Q: What surface of Prevent-host-death protein does this nanobody cover?

The target is: MHEPNVDRTNVQKPIVIEVAGEPLGVVVPDAEVYRFLAVKLPAFAIDGQTFESVEAARIAASQVLRINDGDAP

The starting nanobody is: EVQLVESGGGLVKPGGSLRLSCAASGFTFSDSSMAWFRQAPGKEREFVSAITILSITFYADSVKGRFTISRDNAKNSLYLQMNSLRAEDTAVYYCAARVYRSGRGKGYDPLTYWGQGTLVTVSS

Backbone model:
């Protein structure tokens, strides 16, 4: 028995952002954008930043890994 | 207007403790990651500790096990509990916040705001 007739595909789920196999954070839907929430220190630089797409967040996360930076938050 | 106001600094003997506070206003505190930095005379400003929006914490190796960062989103306040203080901890301590704003450009252009600093002196 099933309810095949309902197609409510509105799924808002976190998506893990990995760069070079290292999970740096997750993005969560926030209205019409995605909010990045950091789980590793390199990604602190973009913690809380919003992006128009998951790919934009991944690009930004890739850039923070290229920064060996001890002089700024 | 973003404001960060540190307090709790002072003179303390080696092995002592201090608790620093940073009162924040002018932005949505719970949406910002926060950090403590310090600058000793004649040295570059250095990272001490950070806390993310999810309250995940990070520490410089030199302070791990002795310092604890925390935040209270209801009070818009950031804290640094400093235990087992050493002479090399002597510095001006700064609260920092990364404040994001909507801009016309691509992505966010976050600004880092700094408090005025509070002096911690560890001396016999």
């Amino acid at each position: 028995m099933h309810e095949p007739n309902v197609d409510r595909t509105n799924v808002q789920k976190p998506i893990v952002i990995e760069v070079a196999g290292e999970p740096l954070g997750v993005v969560v839907p926030d209205a019409e954008v995605y909010r990045f929430l950091a789980v590793k220190l390199p990604a602190f630089a973009i913690d809380g930043q919003t992006f128009e797409s998951v790919e934009a967040a991944r690009i930004a996360a890739s850039q923070v890994l290229r920064i060996n930076d001890g002089d700024a938050p | 207007e973003v404001q960060l106001v540190e307090s709790g600094g002072g003179l303390v003997k080696p092995g002592g403790s201090l608790r620093l506070s940073c009162a924040a206003s002018g932005f949505t505190f719970s949406d910002s990651s926060m950090a403590w930095f310090r600058q000793a005379p004649g040295k570059e400003r250095e990272f001490v500790s950070a806390i993310t929006i999810l309250s995940i914490t990070f520490y410089a190796d030199s302070v791990k096990g002795r310092f604890t960062i925390s935040r209270d989103n209801a009070k818009n306040s950031l804290y640094l509990q400093m235990n087992s203080l050493r002479a090399e901890d002597t510095a001006v301590y700064y609260c920092a916040a990364r404040v994001y704003r909507s801009g016309r450009g691509k992505g966010y252009d976050p600004l880092t705001y700094w408090g005025q600093g509070t002096l911690v002196t560890v001396s016999s």

A: It covers a largely hydrophobic patch around target L37, V39, L41, F44 and A45, bordered by R35, K40, D47 and Q49. Numbering is sequential along each chain, with no antibody scheme. The structures and effects on binding are all a prediction model's plausible guesses, not measurements. Each candidate makes replacements in the best design so far and is compared with it.

Q: Binder I53 in CDR2 contacts target L37 and D47. In CDR3, R98 hydrogen-bonds to the target's A45 backbone, and Y108 grazes target Q49 and T50. Is binding better after I53V/R98Y/Y108F, or not?

A: Not. It's predicted to be worse, with no reliable placement on the target. Losing arginine's hydrogen bond may matter, but the replacements can't be separated.

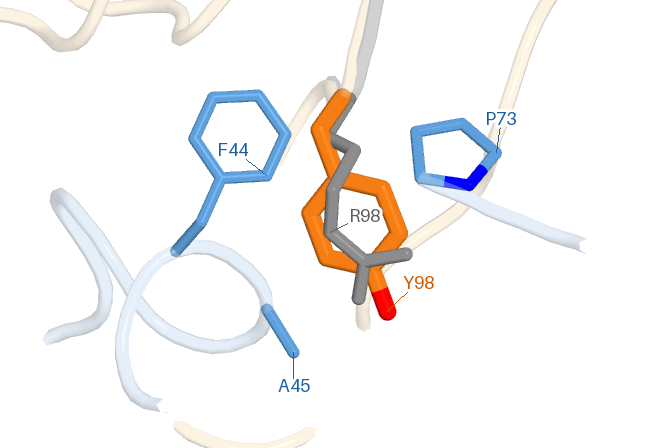
R98Y near target F44 and A45, with the old side chain gray, the new one orange and target residues blue. In every panel, a dashed line is a polar contact in that particular model; the description keeps to bonds found in a majority of the models.

Q: Binder T52 in CDR2 rests against target D47. How does T52V change affinity?

A: The prediction is that it lowers it, leaving the pose uncertain. Valine puts a methyl where the hydroxyl was, which probably suits the charged aspartate less.

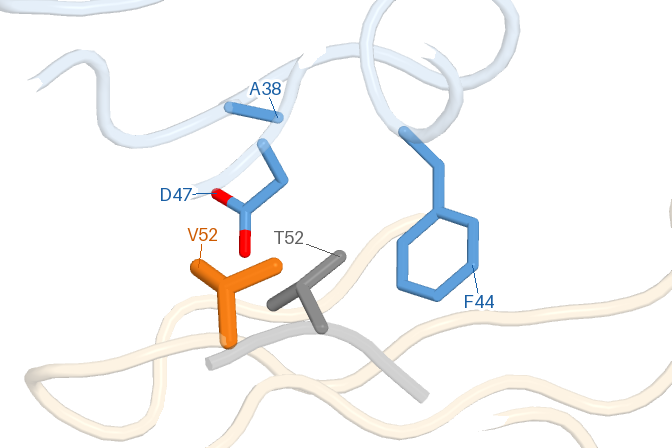
T52V beside target F44 and D47.

Q: Binder F58, also in CDR2, lies against target K40 and L41. How's binding affected by F58Y?

A: Negatively, in the model, which can't settle on a complex. The added hydroxyl may be awkward to bury against leucine and lysine's hydrocarbon stem.

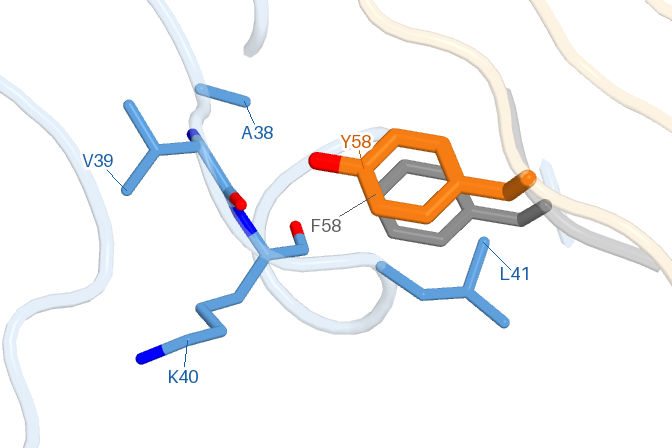
F58Y beside target K40 and L41.

Q: Is binding better after R98L alone, which removes the arginine bonded to target A45?

A: No, it's expected to be worse, and no dependable pose emerges. Leucine's side chain can't hydrogen-bond, and apparently nothing in this version of the loop compensates.

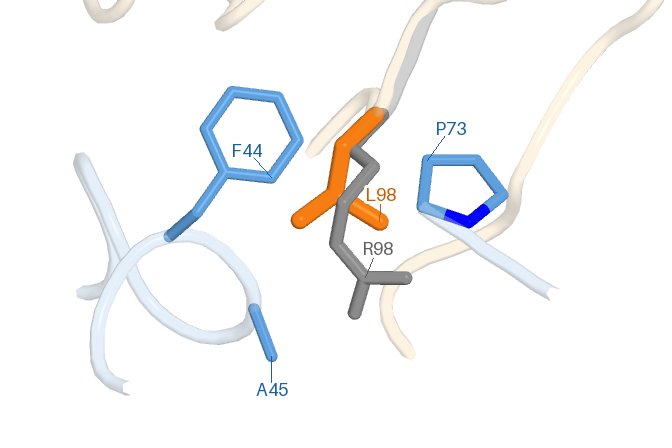
R98L near target F44 and A45.

Q: Binder S55 and L111 lack steady target contacts, while F58 meets target K40 and L41, and Y108 brushes target Q49 and T50. How does S55G/F58Y/Y108G/L111T change affinity?

A: Predicted affinity falls, and the docking is unclear. F58Y is unfavorable alone, so it could account for the drop without help from the others.

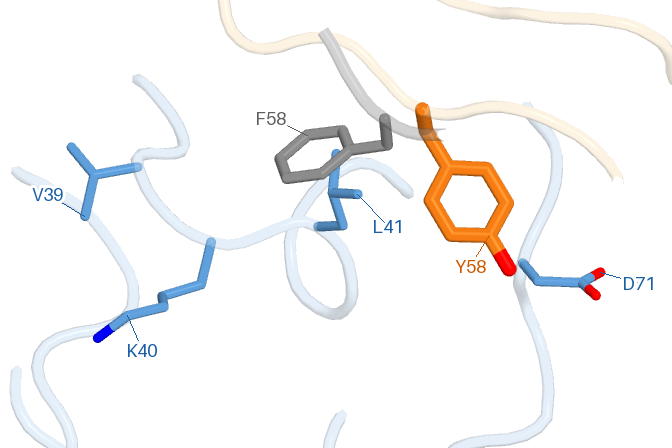
F58Y with target V39, K40 and L41.

Q: In CDR1, S33 sits against target F44 and D47, and M34 skims that F44. Binder R98 bonds to target A45, and T112 has no consistent partner. How's binding affected by S33L/M34L/R98K/T112V?

A: Negatively, by prediction, with no trustworthy pose. Leucine at 33 may crowd the target, or lysine may fail to reproduce arginine's bonding geometry.

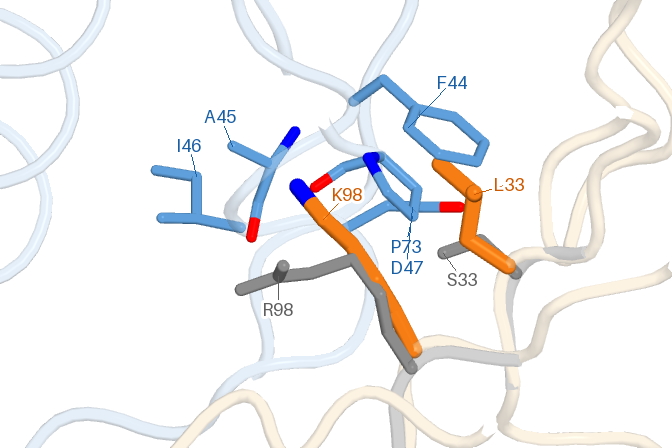
R98K and S33L near target F44, A45 and D47.

Q: Binder T52 touches target D47, L54 touches target L37, and F58 covers target K40 and L41. Is binding better after T52R/L54Y/F58A?

A: It's modelled as worse, and the contacts are unresolved. Alanine removes a hydrophobic ring while the other replacements add bulk, and either could spoil CDR2's fit.

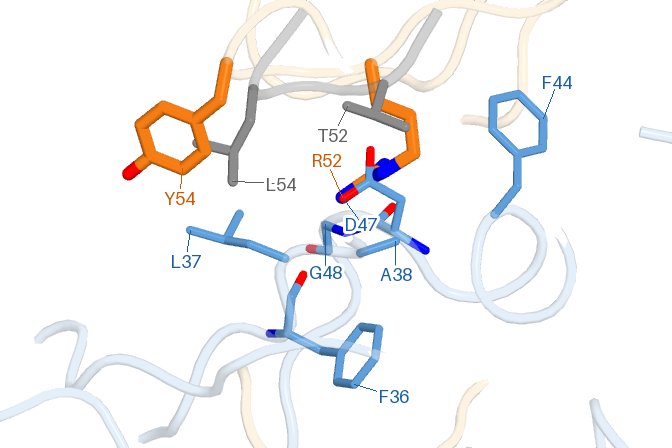
T52R and L54Y near target L37, F44 and D47.

Q: Binder A35 and I56 contact target F44 and V39, respectively. Binder Y100 lies along target D47 to Q49, bonding to D47's backbone, while T112 has no steady contact. How does A35K/I56T/Y100K/T112L change affinity?

A: It's expected to lower it, and no clear complex emerges. A long, charged lysine against target F44 is one plausible cause among several.

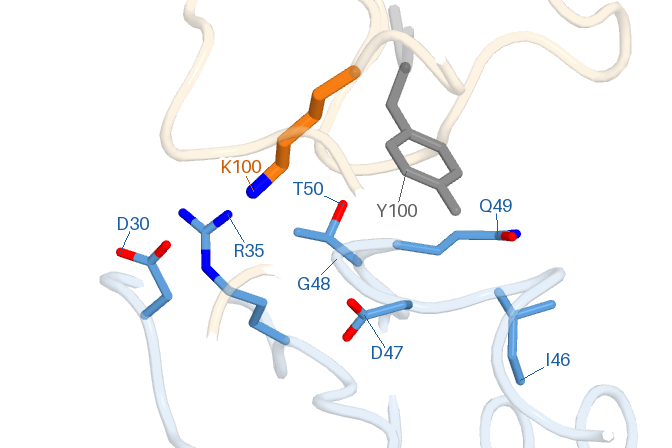
Y100K near target D47, G48 and Q49.

Q: How's binding affected by R98D, again at the arginine that reaches target A45?

A: Negatively, as computed, with the placement in doubt. Aspartate is short and can't donate a hydrogen bond to a backbone carbonyl, which probably makes it a poor substitute.

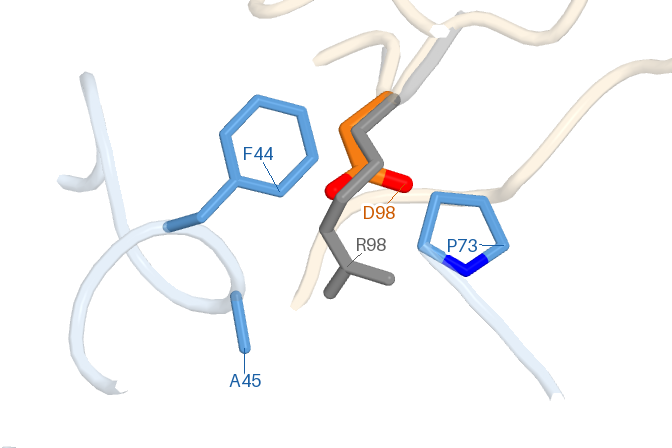
R98D near target F44 and A45.

Q: Binder L54, I56 and F58 cover target L37, V39, K40 and L41, and R98 holds target A45. Is binding better after L54I/I56V/F58H/R98K, or not?

A: Not. The prediction is worse, without a convincing pose. Even conservative replacements alter shape, and histidine adds polarity, so the hydrophobic fit may suffer.

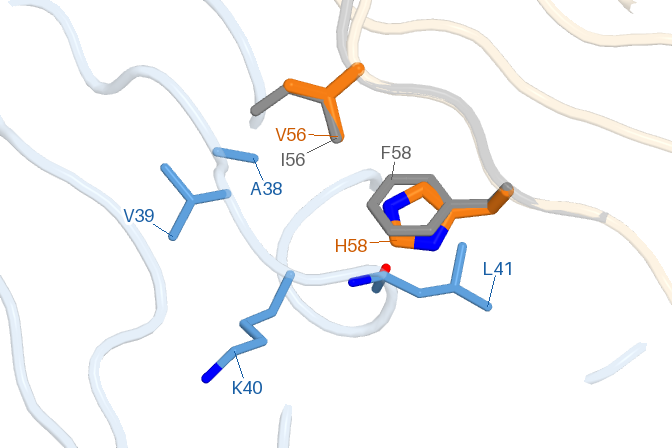
F58H and I56V beside target V39, K40 and L41.

Q: The starting nanobody is still the best design so far, then. Its S33 presses against target F44 and D47. How does S33G change affinity?

A: It's predicted to raise it, so S33G carries forward. Glycine only grazes those residues. Dropping the side chain may relieve crowding or spare a hydroxyl from burial.

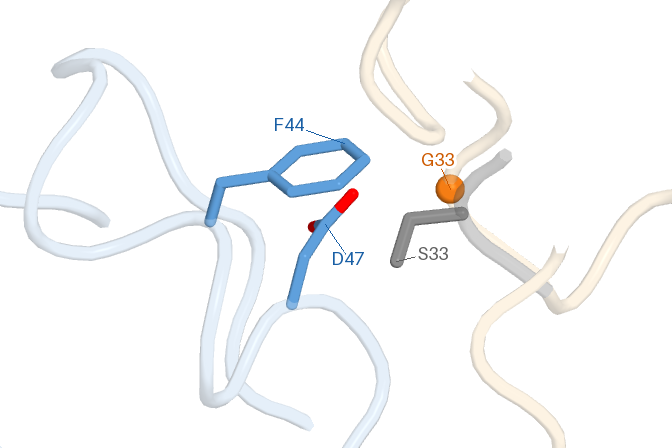
S33G beside target F44 and D47.

Q: Binder G33 and M34 both lightly touch target F44, while I56 and F58 cover target V39 to L41. How's binding affected by G33H/M34E/I56L/F58M?

A: Very negatively, in the model, which finds no reliable arrangement. Histidine may crowd position 33, and glutamate puts charge at a position that usually faces a nanobody's core.

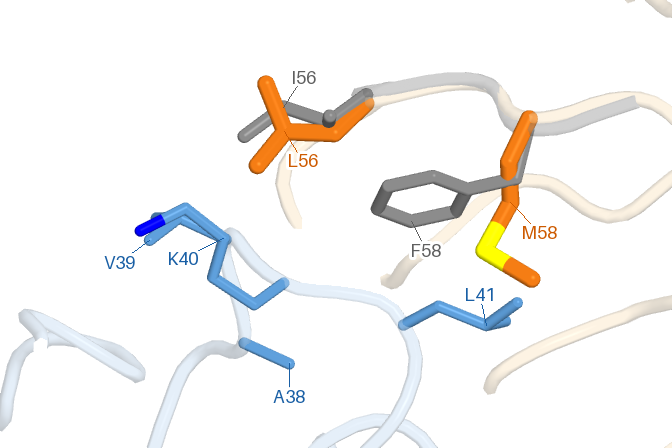
F58M and I56L near target V39, K40 and L41.

Q: Binder I51 just reaches target F44, and S55 and K106 have no stable contacts. Is binding better after I51Y/S55G/K106R, or not?

A: Better, yes, by prediction, making this the best design so far. Y51 still only skims target F44, G55 and R106 gain no steady partner, and binder Y100 loses its packing against target Q49. The contacts don't explain the gain.

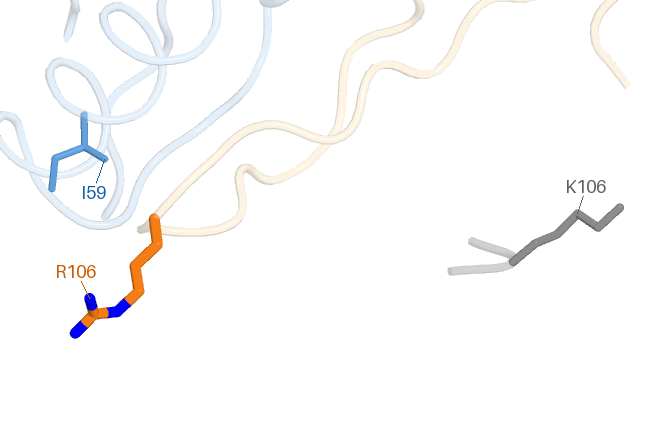
K106R with target I59.

Q: Binder R98 now lies against target F44 and A45 and bonds to their backbone. How does R98L change affinity here?

A: It lowers predicted affinity sharply, and the pose becomes uncertain. As before, the lost hydrogen bonds seem to go uncompensated.

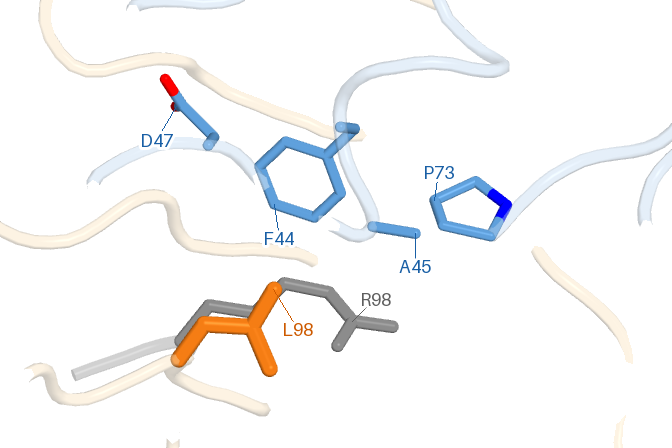
R98L near target F44, A45 and D47.

Q: Binder Y108 makes only glancing contact with target Q49. How's binding affected by Y108G?

A: Very negatively, as modelled. The nanobody shifts: the backbones of its G108 and R101 bond to target R35, its G103 backbone to target D30, and its D109 to the target's T50 backbone. Glycine may loosen CDR3 into a less favorable arrangement despite those new hydrogen bonds.

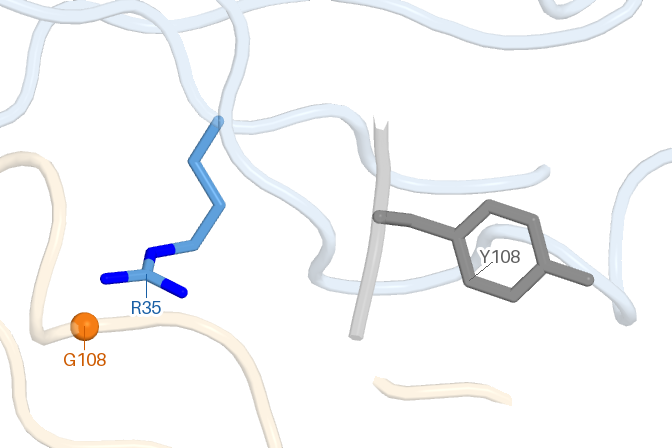
Y108G with target R35.

Q: Binder R98 bonds to target F44 and A45, Y100 now leans on target R35, and Y108 and D109 brush target Q49. Is binding better after R98L/Y100A/Y108G/D109P, or not?

A: Better, yes, in the prediction, and all four carry forward. L98 nestles against target F44 and A45, G108's backbone bonds to target Q49, and binder P110 gains contact with target I46. A100 and P109 only graze target G48 and Q49, respectively. R98L and Y108G each fare far worse alone, so context matters. Perhaps proline and glycine reshape the loop to seat the leucine, but no single replacement can take the credit.

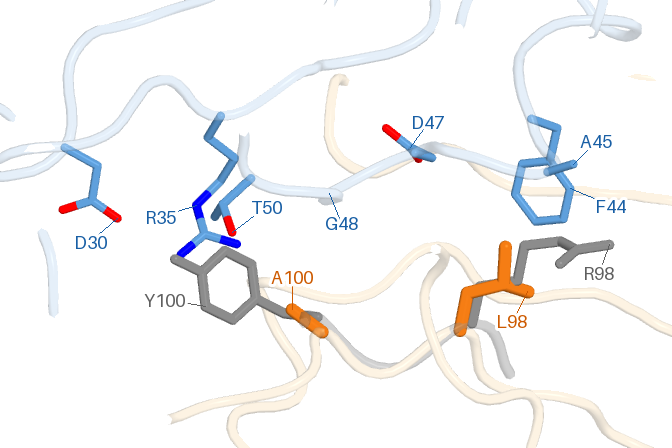
R98L and Y100A near target R35, F44, A45 and G48.

Q: Binder T52 now rests on target F44. How does T52N change affinity?

A: It's expected to lower it greatly, with no settled pose. Since valine also loses, the site may need both threonine's branched shape and its hydroxyl.

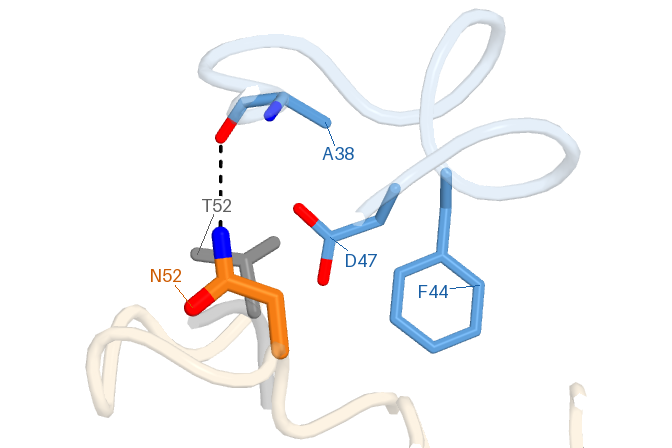
T52N beside target F44 and D47.

Q: Binder I53 contacts target L37 and D47, F58 meets target K40 and L41, L98 covers target F44 and A45, and G107 skims target Q49 and T50. How's binding affected by I53V/F58W/L98N/G107N?

A: Very negatively, as computed. Yet V53 keeps the same contacts, W58 adds target V39 and F44, N98 bonds to the target's F44 and A45 backbone, and N107 brushes target I59 and Q63. Binder D31 also gains a salt bridge with target R35, and P110 reaches target A45. Losing leucine's hydrophobic packing might outweigh all that, but the contacts give no clear explanation.

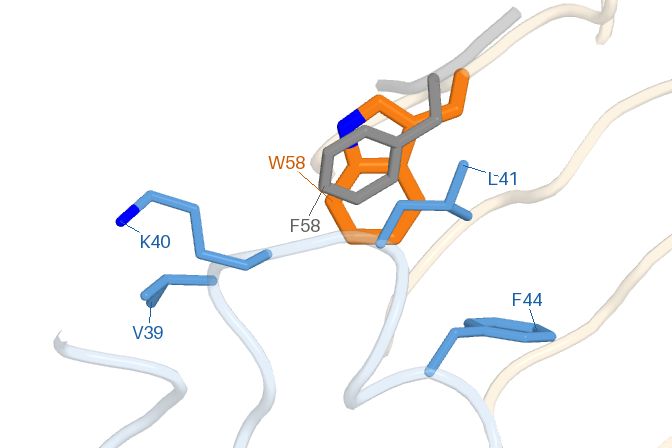
F58W beside target V39, K40, L41 and F44.

Q: Binder I53 sits against target L37 and D47, and F58 against target K40 and L41. Binder G108's backbone bonds to target Q49, which P109 lightly touches. Is binding better after I53V/F58K/G108A/P109L?

A: No, it's predicted to be far worse, and its position is unresolved. Lysine removes the aromatic ring, and replacing the glycine and proline may undo CDR3's shape.

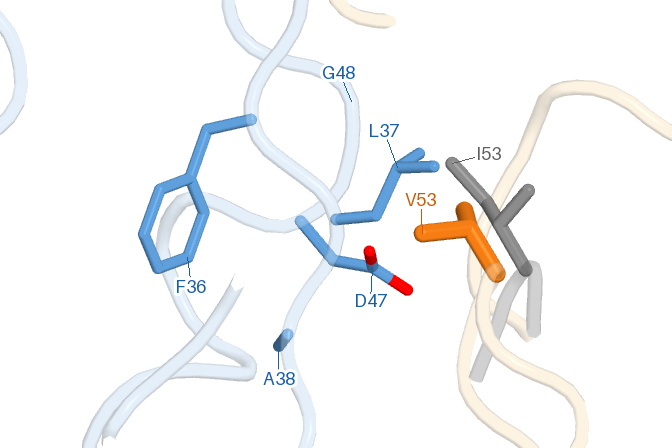
I53V near target L37 and D47.

Q: Which design comes out best overall?

A: The one carrying S33G/I51Y/S55G/R98L/Y100A/K106R/Y108G/D109P. It's predicted to bind far better than the start, with moderate confidence in its interface.

Its sequence is: EVQLVESGGGLVKPGGSLRLSCAASGFTFSDSGMAWFRQAPGKEREFVSAYTILGITFYADSVKGRFTISRDNAKNSLYLQMNSLRAEDTAVYYCAALVARSGRGRGGPPLTYWGQGTLVTVSS

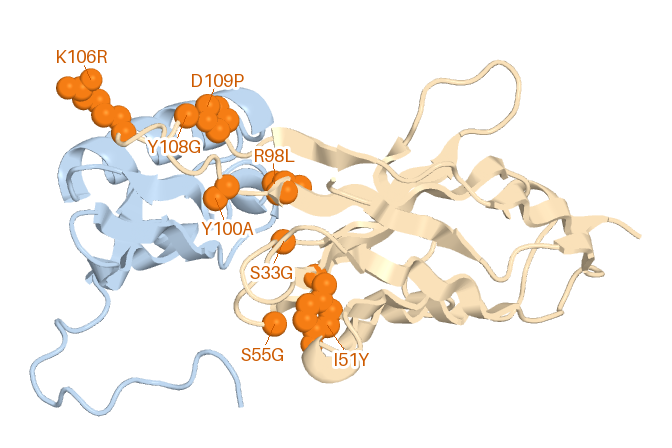
The final complex, with the target pale blue, the binder pale orange and side chains that differ from the start as orange spheres.

Q: What does this target want from a binder?

A: The predictions favor a close hydrophobic fit around target F44, supplied by compact binder residues A35, A50 and T52 together with L98, with glycine at 33 apparently leaving room. Binder I53, L54 and I56 lay aliphatic side chains over target L37 and V39, and I53's backbone bonds to target D47. Binder F58 covers target K40 and L41, helped at L41 by framework F47.

In CDR3, G108's backbone bonds to target Q49, P110 rests on target I46 and Q49, and R106 forms a salt bridge with target E52 in the final complex. Leucine at 98 and glycine at 108 are favored only within the combined loop change.

The predictions argue against tyrosine at binder position 58, valine or asparagine at 52, and aspartate at 98. Bulk or charge at binder positions 33 to 35 also looks unfavorable, though that evidence comes only from candidates with several replacements.